# Side-chain substitutions in a minibinder against a PAS domain-containing protein

The target was a PAS domain-containing protein from Kiloniella.

Target sequence: MFDHWLSLPREGVLPLRSAFFPEKVPQILPSLIIYEMVAKDFIRFRLAGTAVRERMGFDPTGENYLNYVADERKEKASQSFFSVVQQPCGMRVVSNHGMSTGRKMFLEVFMLPLENDMSPNPIVLCQSNEIKPLGEEHFPDNARLENITIVRRDFIDIGAGVSDFKD

Starting binder sequence: SEEYKKRVIAKVERYAASVREKKKENGESTDFSDEDISMLRSLFGAYFVFSDEEIDELVEKLLQ

Structure prediction before any mutation:
């Protein structure tokens, strides 16, 4: 994802949303998420790839990411997403997804900002992959995502420094 | 712009064709599933340039 992001046309530090075509990166598209930063309390799933949908157990498009974060952590989660678009900077997140069946999954998530030249709301481009133990596979079990817990955040300098944000 | 809309339509049409080709290679029907239709709608919606009505028409055309 990062090399493709670097290759995109831009006006200033950030690539333009209008220059990014998910369909041109079929190797990334299954793991891709586009977040729209609607408000401090509303981070909308704008696009979720097929692997993301299968892993979550539903199509999250249109839903608020913060619905899956514990109430006491929602503000910190929101602040971290806004740091990506405001600094601007990248972010690497390791998270734990708690499923309706009690199963837990670890995710590695990379986030990069886009300049949204197509609407007022900032855009975060995200690639989300499950961290599996070597040789382990998960078959669909009709589980649905119930909660997200952040294990670790690391900010990535993309030319404008990094946030000193702490959990 | 109408030119940008045409460019987006062409990209999503190529994706739809690739989905059909993969189904054919796997010996499956080339009909789009409900999940395929949902993904096509999401791809058009992610560009902020189409109304819901336009998306309905574009997806319906792809189902032919």
């Amino acid at each position: 994802m990062f090399d493709h992001w670097l290759s995109l046309p831009r006006e200033g530090v950030l690539p333009l949303r209008s220059a990014f075509f998910p369909e041109k990166v079929p190797q990334i598209l299954p793991s891709l998420i586009i977040y729209e930063m609607v408000a401090k309390d509303f981070i909308r799933f704008r696009l979720a790839g097929t692997a993301v949908r299968e892993r979550m157990g539903f199509d999250p498009t249109g839903e608020n990411y913060l619905n899956y974060v514990a109430d006491e952590r929602k503000e910190k989660a929101s602040q971290s997403f806004f740091s990506v678009v405001q600094q601007p900077c990248g972010m690497r997140v390791v998270s734990n997804h708690g499923m309706s069946t009690g199963r837990k999954m670890f995710l590695e998530v990379f986030m990069l900002p886009l300049e949204n030249d197509m609407s007022p709301n900032p855009i975060v481009l995200c690639q989300s992959n499950e961290i599996k133990p070597l040789g382990e596979e998960h078959f669909p079990d009709n589980a649905r995502l119930e909660n997200i817990t952040i294990v670790r955040r690391d900010f990535i300098d993309i030319g404008a420094g990094v946030s000193d944000f702490k959990d | 712009s109408e030119e940008y809309k045409k460019r987006v339509i062409a990209k999503v049409e190529r994706y739809a064709a690739s989905v059909r080709e993969k189904k054919k290679e796997n010996g499956e029907s080339t009909d789009f599933s409900d999940e395929d239709i949902s993904m096509l709608r999401s791809l058009f919606g992610a560009y902020f340039v189409f109304s819901d009505e336009e998306i309905d028409e574009l997806v319906e055309k792809l189902l032919q």

All structures and outcomes here are computed predictions, and none was confirmed by experiment.

## Trial 1

Y15->E replaced an aromatic ring in the binder's first helix with an acidic side chain. The starting design, which served as the baseline, could not be placed reliably on the target, so the tyrosine's partners were unknown. The variant was predicted to bind worse and was dropped. It had no dependable pose either, leaving the loss unexplained.

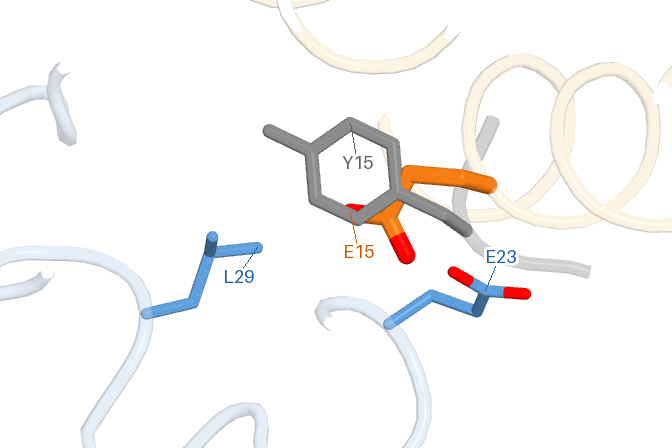
Binder Y15->E near target E23 and L29, with the old side chain in gray, the new one in orange and target residues in blue. Here and below, any dashes link polar atoms that lie close in one sampled model; a bond that most other predictions lack is treated as absent in the text.

## Trial 2

In the binder's second helix, S42->G removed a small polar side chain with no assignable contacts. The modelled interaction got weaker, and serine stayed. The pose remained uncertain, although losing the hydroxyl or loosening the helix could have contributed.

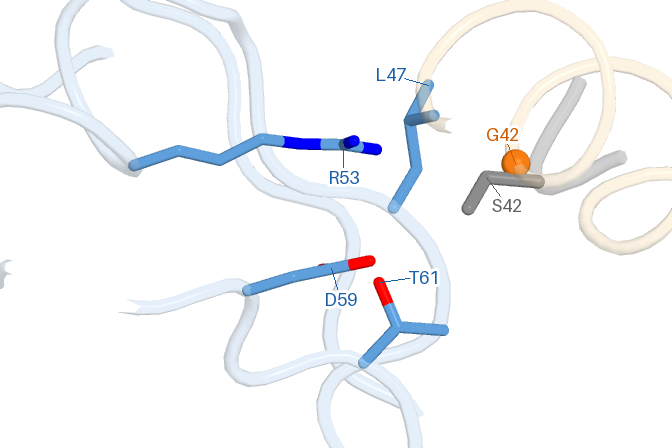
Binder S42->G with target L47, R53, D59 and T61.

## Trial 3

A46->Y put a large ring in place of a methyl group on the binder's second helix, whose partners were also unknown. By the model, this design was less likely to bind, and it was set aside. Crowding was a possible cause, but there was no trustworthy pose to show it.

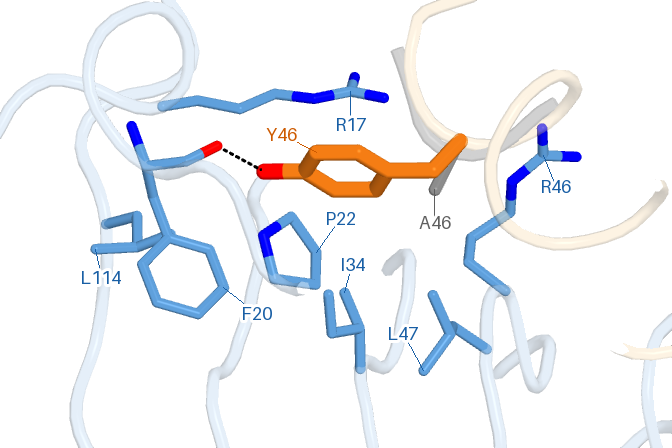
Binder A46->Y among target R17, F20, P22, R46 and L47.

## Trial 4

S42->V exchanged the binder's serine, still without known contacts, for a branched hydrophobic residue. Predicted binding was worse, so the baseline stood. No reliable contacts emerged, though valine, like glycine, lacks a hydroxyl and is not ideal in a helix.

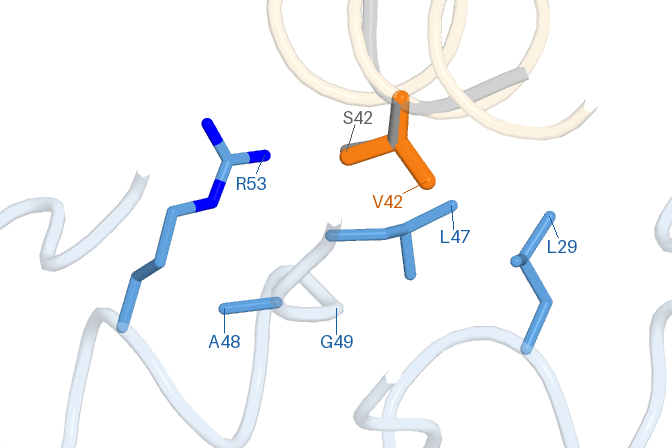
Binder S42->V near target L29, L47 and R53, with the old binder laid onto the new pose.

## Trial 5

Y47->D replaced a tyrosine at the end of the binder's second helix with a short acidic residue. What the ring touched could not be established. The substitution weakened the modelled interaction and was discarded. With the variant's placement also unresolved, the loss of aromatic surface was only a tentative explanation.

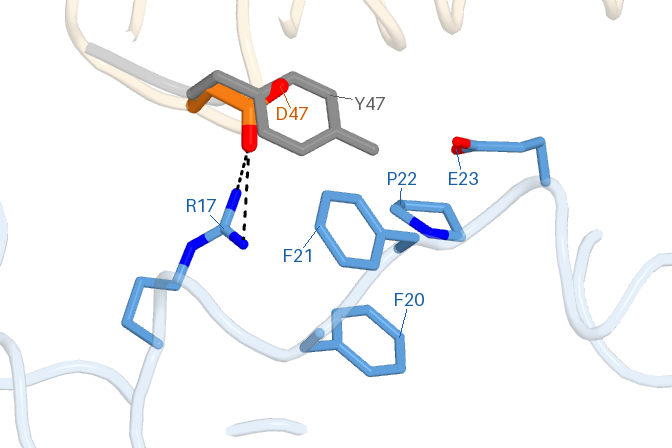
Binder Y47->D with target R17, F20, F21, P22 and E23.

## Trial 6

This trial combined Y15->Q in the binder's first helix with L43->M and A46->G in the second. None of the old residues had defined partners. The combination was predicted to bind worse and was not kept. It gave no credible pose, and the effects of its substitutions could not be separated.

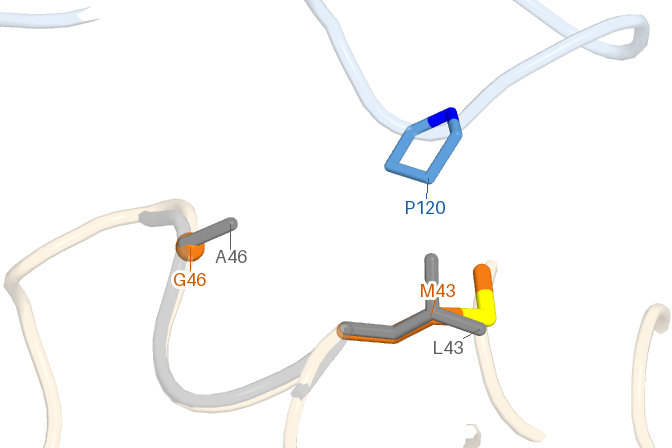
Binder L43->M and A46->G with target P120, the old binder superimposed on the new pose.

## Trial 7

K11->F swapped a flexible, positively charged residue in the binder's first helix, its contacts undetermined, for an aromatic one. The design was far more likely to bind, by the model, and became the baseline.

The binder now adopted a well-defined pose, with F11 lying against target F21, P22 and E23, where a loop enters a helix. The ring probably covered nonpolar surface there. Removing the lysine may also have relieved repulsion from nearby target K24, so the gain need not have come from the ring alone.

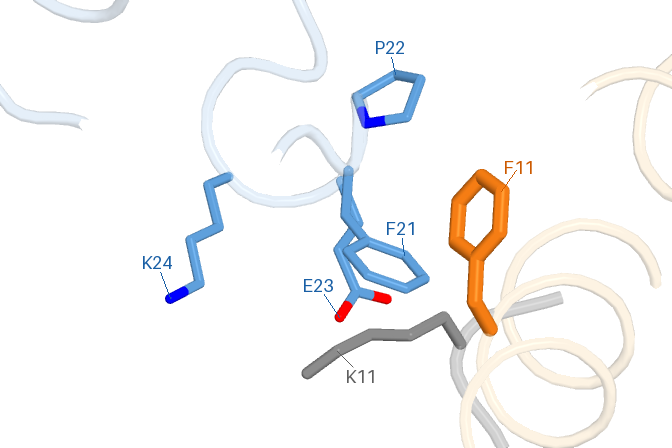
Binder K11->F beside target F21, P22, E23 and K24.

## Trial 8

L43->Y enlarged a residue of the binder's second helix that rested on target L47. The modelled interaction got weaker, and leucine was retained. Tyrosine reached both L29 and L47 of the target, but binder Y15 lost its contact with target L29, and binder S42 lost its hydrogen bond to target T61. The ring seemed to make room for itself at its neighbours' expense.

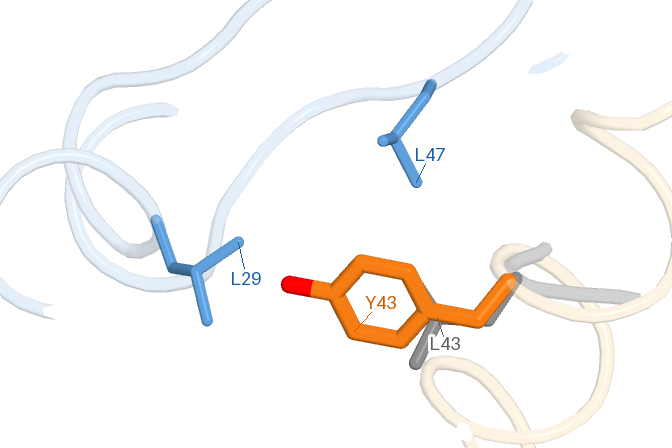
Binder L43->Y with target L29 and L47.

## Trial 9

Binder M39, in the second helix, lay against target R53. With M39->L, the design was predicted to bind worse, leaving the baseline unchanged. Leucine still touched target R53, so the contacts did not explain the difference. The unbranched methionine may simply have adapted better to the surface.

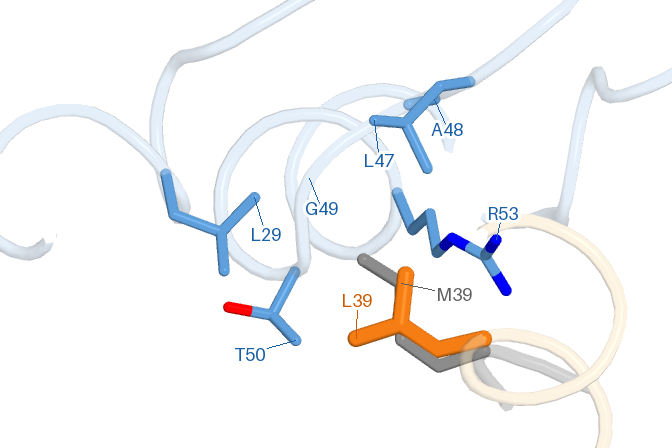
Binder M39->L near target L29, L47, T50 and R53.

## Trial 10

S42->F introduced a bulky ring where the binder's serine formed hydrogen bonds with target R53 and T61. By the model, the variant was far less likely to bind, and it was rejected. It could no longer be positioned with confidence. Phenylalanine has no hydroxyl to offer those polar partners and was probably too large for the space as well.

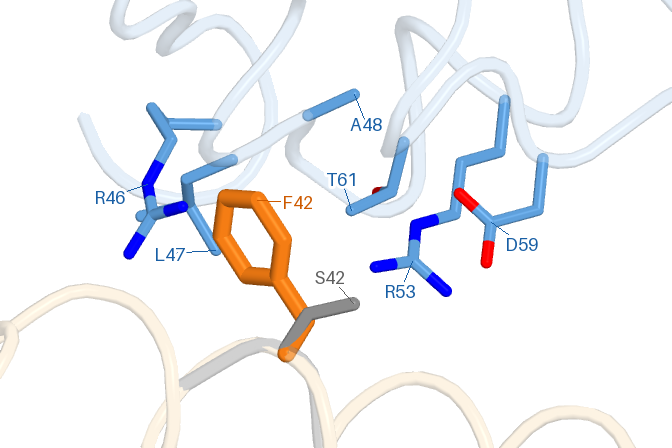
Binder S42->F near target L47, R53, D59 and T61, with the variant laid onto the earlier design's pose.

## Trial 11

M39->Y, Y47->F and F48->D were made together. Binder M39 had touched target R53, while binder Y47 lay against target R17 and F21 and hydrogen-bonded to the backbone of F20. Binder F48, in the loop after the second helix, contacted target E36, R46, M118, S119 and I123. The modelled interaction got weaker, and none of the substitutions was kept.

Binder Y39 met target G49, T50 and R53, and binder F47 shifted to target P22. Binder D48 formed salt bridges with target R17 and R46 and a hydrogen bond to S119, but sat near the similarly charged target E36.

The binder's first helix changed its contacts too. Its V8 and F11 left target F21, its Y4 lost a hydrogen bond to the backbone of target S18, and its R7 paired with target E23 while approaching the positive K24. The new salt bridges apparently did not offset the lost packing and added repulsion, though no single substitution could be blamed.

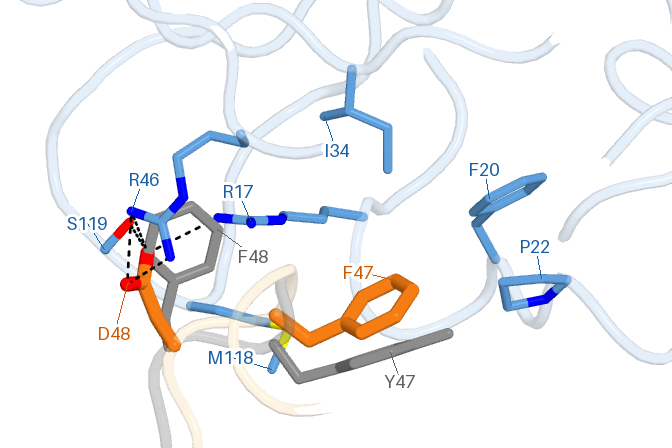
Binder F48->D and Y47->F among target R17, F20, P22, R46, M118 and S119.

## Trial 12

This trial brought together G45->W, F48->I and E60->K. Binder G45, in the second helix, made a backbone hydrogen bond to target R46, and binder F48 covered the patch around target R46 and M118. E60, in the binder's third helix, had no persistent target partner. The design was predicted to bind better, and all three substitutions entered the baseline.

W45 kept the backbone bond and spread its ring over target R44, R46 and T61, while the smaller I48 touched only target R46. Binder A46 also gained contact with that arginine, although binder S42 lost its bond to target T61. Tryptophan suits the long stems and flat ends of arginines, making it a plausible contributor, but its effect was not isolated.

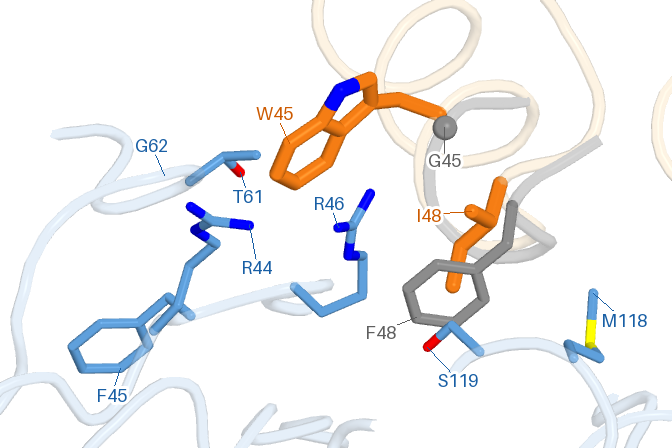
Binder F48->I and G45->W with target R44, R46, T61, M118 and S119.

## Trial 13

S42->A removed the hydroxyl from the binder serine that still hydrogen-bonded to target R53. The result was less likely to bind, by the model, and was not carried forward. Alanine only grazed target R46, L47, R53 and T61, and binder A46 lost contact with target R46. Since alanine is small and favors helices, the missing hydrogen bond was the likeliest cause.

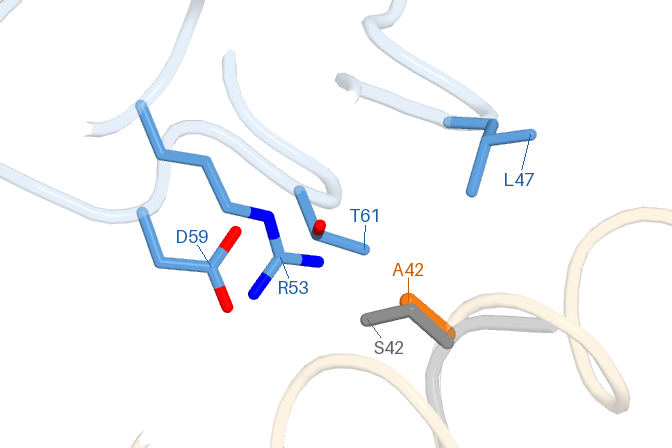
Binder S42->A beside target L47, R53, D59 and T61.

## Trial 14

R7->K, M39->I and W45->L altered the binder's first and second helices. R7 had rested on target F21, M39 on target T50 and R53, and W45 on target R44, R46 and T61, with its backbone bonded to R46. The modelled interaction got far weaker, and the baseline held. No reliable pose survived. Losing the broad ring and adding branching at position 39 could both have hurt, but neither could be separated from the change at position 7.

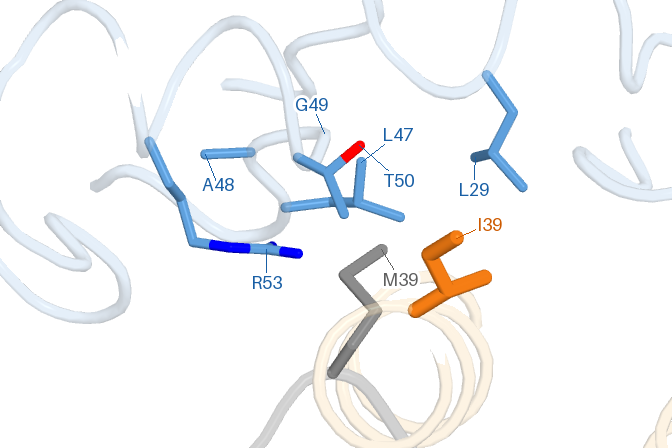
Binder M39->I near target L29, L47, T50 and R53.

## Trial 15

Y4->L changed a residue early in the binder's first helix that touched target S18, F21 and M118 and hydrogen-bonded to the S18 backbone. By the model, the variant was more likely to bind, and it became the baseline. Leucine kept the same neighbours without the hydrogen bond, while binder A46 lost contact with target R46. The bond appeared dispensable, and a smaller hydrophobic residue may have fitted more easily, although the contacts alone did not explain the gain.

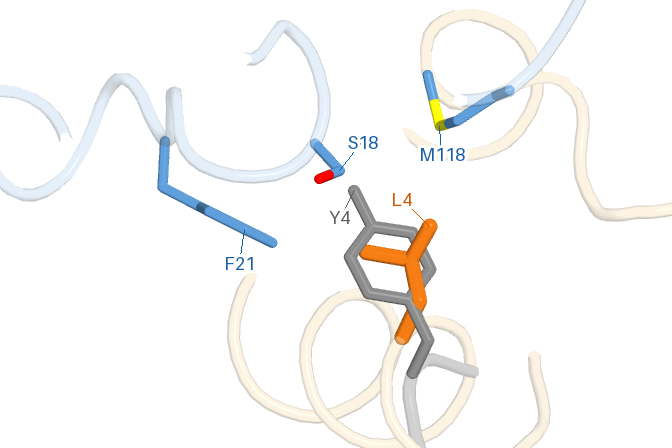
Binder Y4->L with target S18, F21 and M118.

## Trial 16

L4->H, R7->Q and L43->I were introduced together. Binder L4 had contacted target S18, F21 and M118, binder R7 had touched target F21, and binder L43 had met target L47. This design was predicted to bind far worse and was dropped.

Of those target partners, H4 kept only S18 and Q7 still reached F21. Binder I43 merely brushed target L29 and L47, though binder A46 regained target R46. Poorer hydrophobic packing on both helices was a reasonable explanation, with each substitution's share unknown.

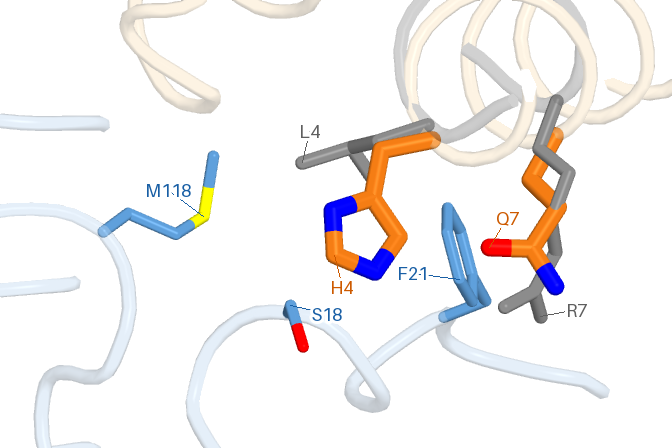
Binder L4->H and R7->Q beside target S18, F21 and M118.

## Trial 17

A46->I enlarged a binder alanine that sat against target L47 and hydrogen-bonded through its backbone to target R17. The modelled interaction became far weaker, so alanine remained. The variant had no dependable placement. As with the earlier tyrosine, extra bulk may have prevented the close approach of this part of the helix.

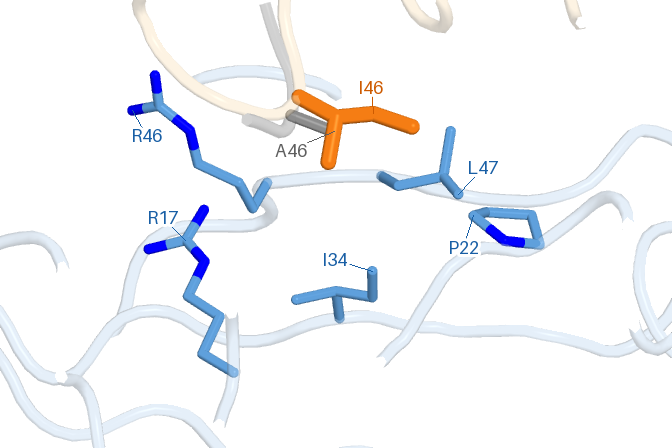
Binder A46->I among target R17, P22, I34, R46 and L47.

## Trial 18

F11->N put a small amide in place of the binder ring lying on target F21, P22 and E23. The design was predicted to bind better and became the baseline.

N11 hydrogen-bonded to target E23 and lay against E23 and K24, and binder V12 and Y15 also gained contact with E23. In exchange, binder L4 left target S18 and M118, binder R14 lost its salt bridge to target E23, and binder R7 came near the similarly charged target K24. Both phenylalanine and asparagine avoided the original lysine's charge, but the amide probably let the helix settle more closely around target E23.

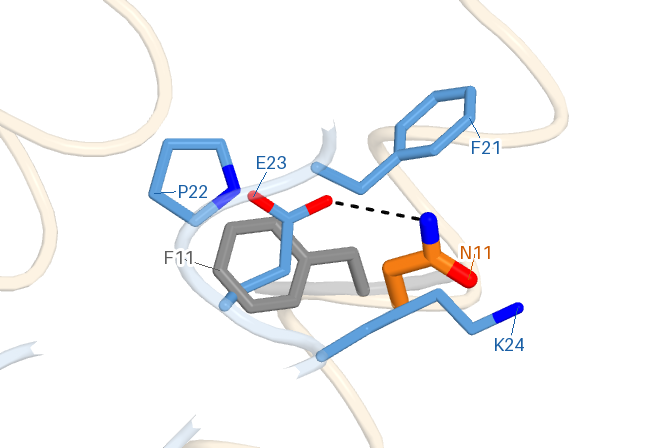
Binder F11->N with target F21, P22, E23 and K24.

## The resulting design

The best design came from trial 18. It carried Y4->L, K11->N, G45->W, F48->I and E60->K, had a confidently modelled interface, and was predicted to bind far better than the start.

Final binder sequence: SEELKKRVIANVERYAASVREKKKENGESTDFSDEDISMLRSLFWAYIVFSDEEIDELVKKLLQ

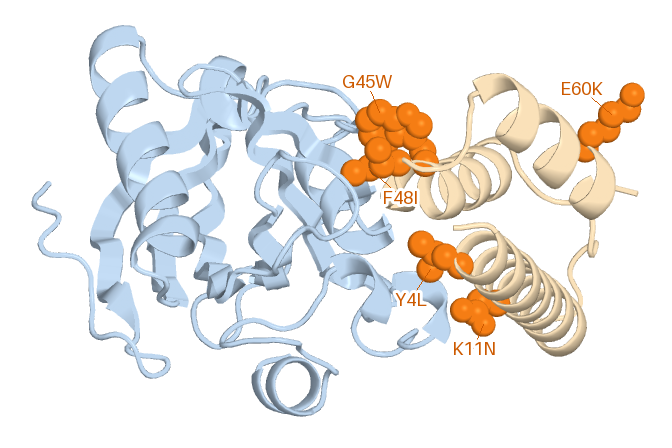
The whole final complex, with the target in pale blue, the binder in pale orange and side chains that differ from the start as orange spheres.

## What this target wants from a binder

On the binder's first helix, the predictions favored covering target F21 with L4, R7 and V8, and surrounding target E23 with N11, V12 and Y15. Leucine was preferred to tyrosine at position 4. At position 11, a neutral hydrogen-bonding amide did best, followed by phenylalanine and then lysine.

On the second helix, they favored small residues at two positions: serine at 42, bonded to target R53, and alanine at 46, close against target L47. Around these, binder M39 and L43 covered the hydrophobic surface at target L29 and L47, binder S38 bonded to target R53 and D59, and binder Y47 offered its ring to target R17 and F21 and a hydrogen bond to E23. Binder W45 and I48 lay against target R46, though they were favored only as a group with E60->K.

The predictions argued against bulk at binder positions 42 and 46, loss of the hydroxyl at 42, branching at 39, tyrosine at 43, and acidic replacements for Y15 or Y47. They also gave no reason to pursue new salt bridges at the cost of existing packing.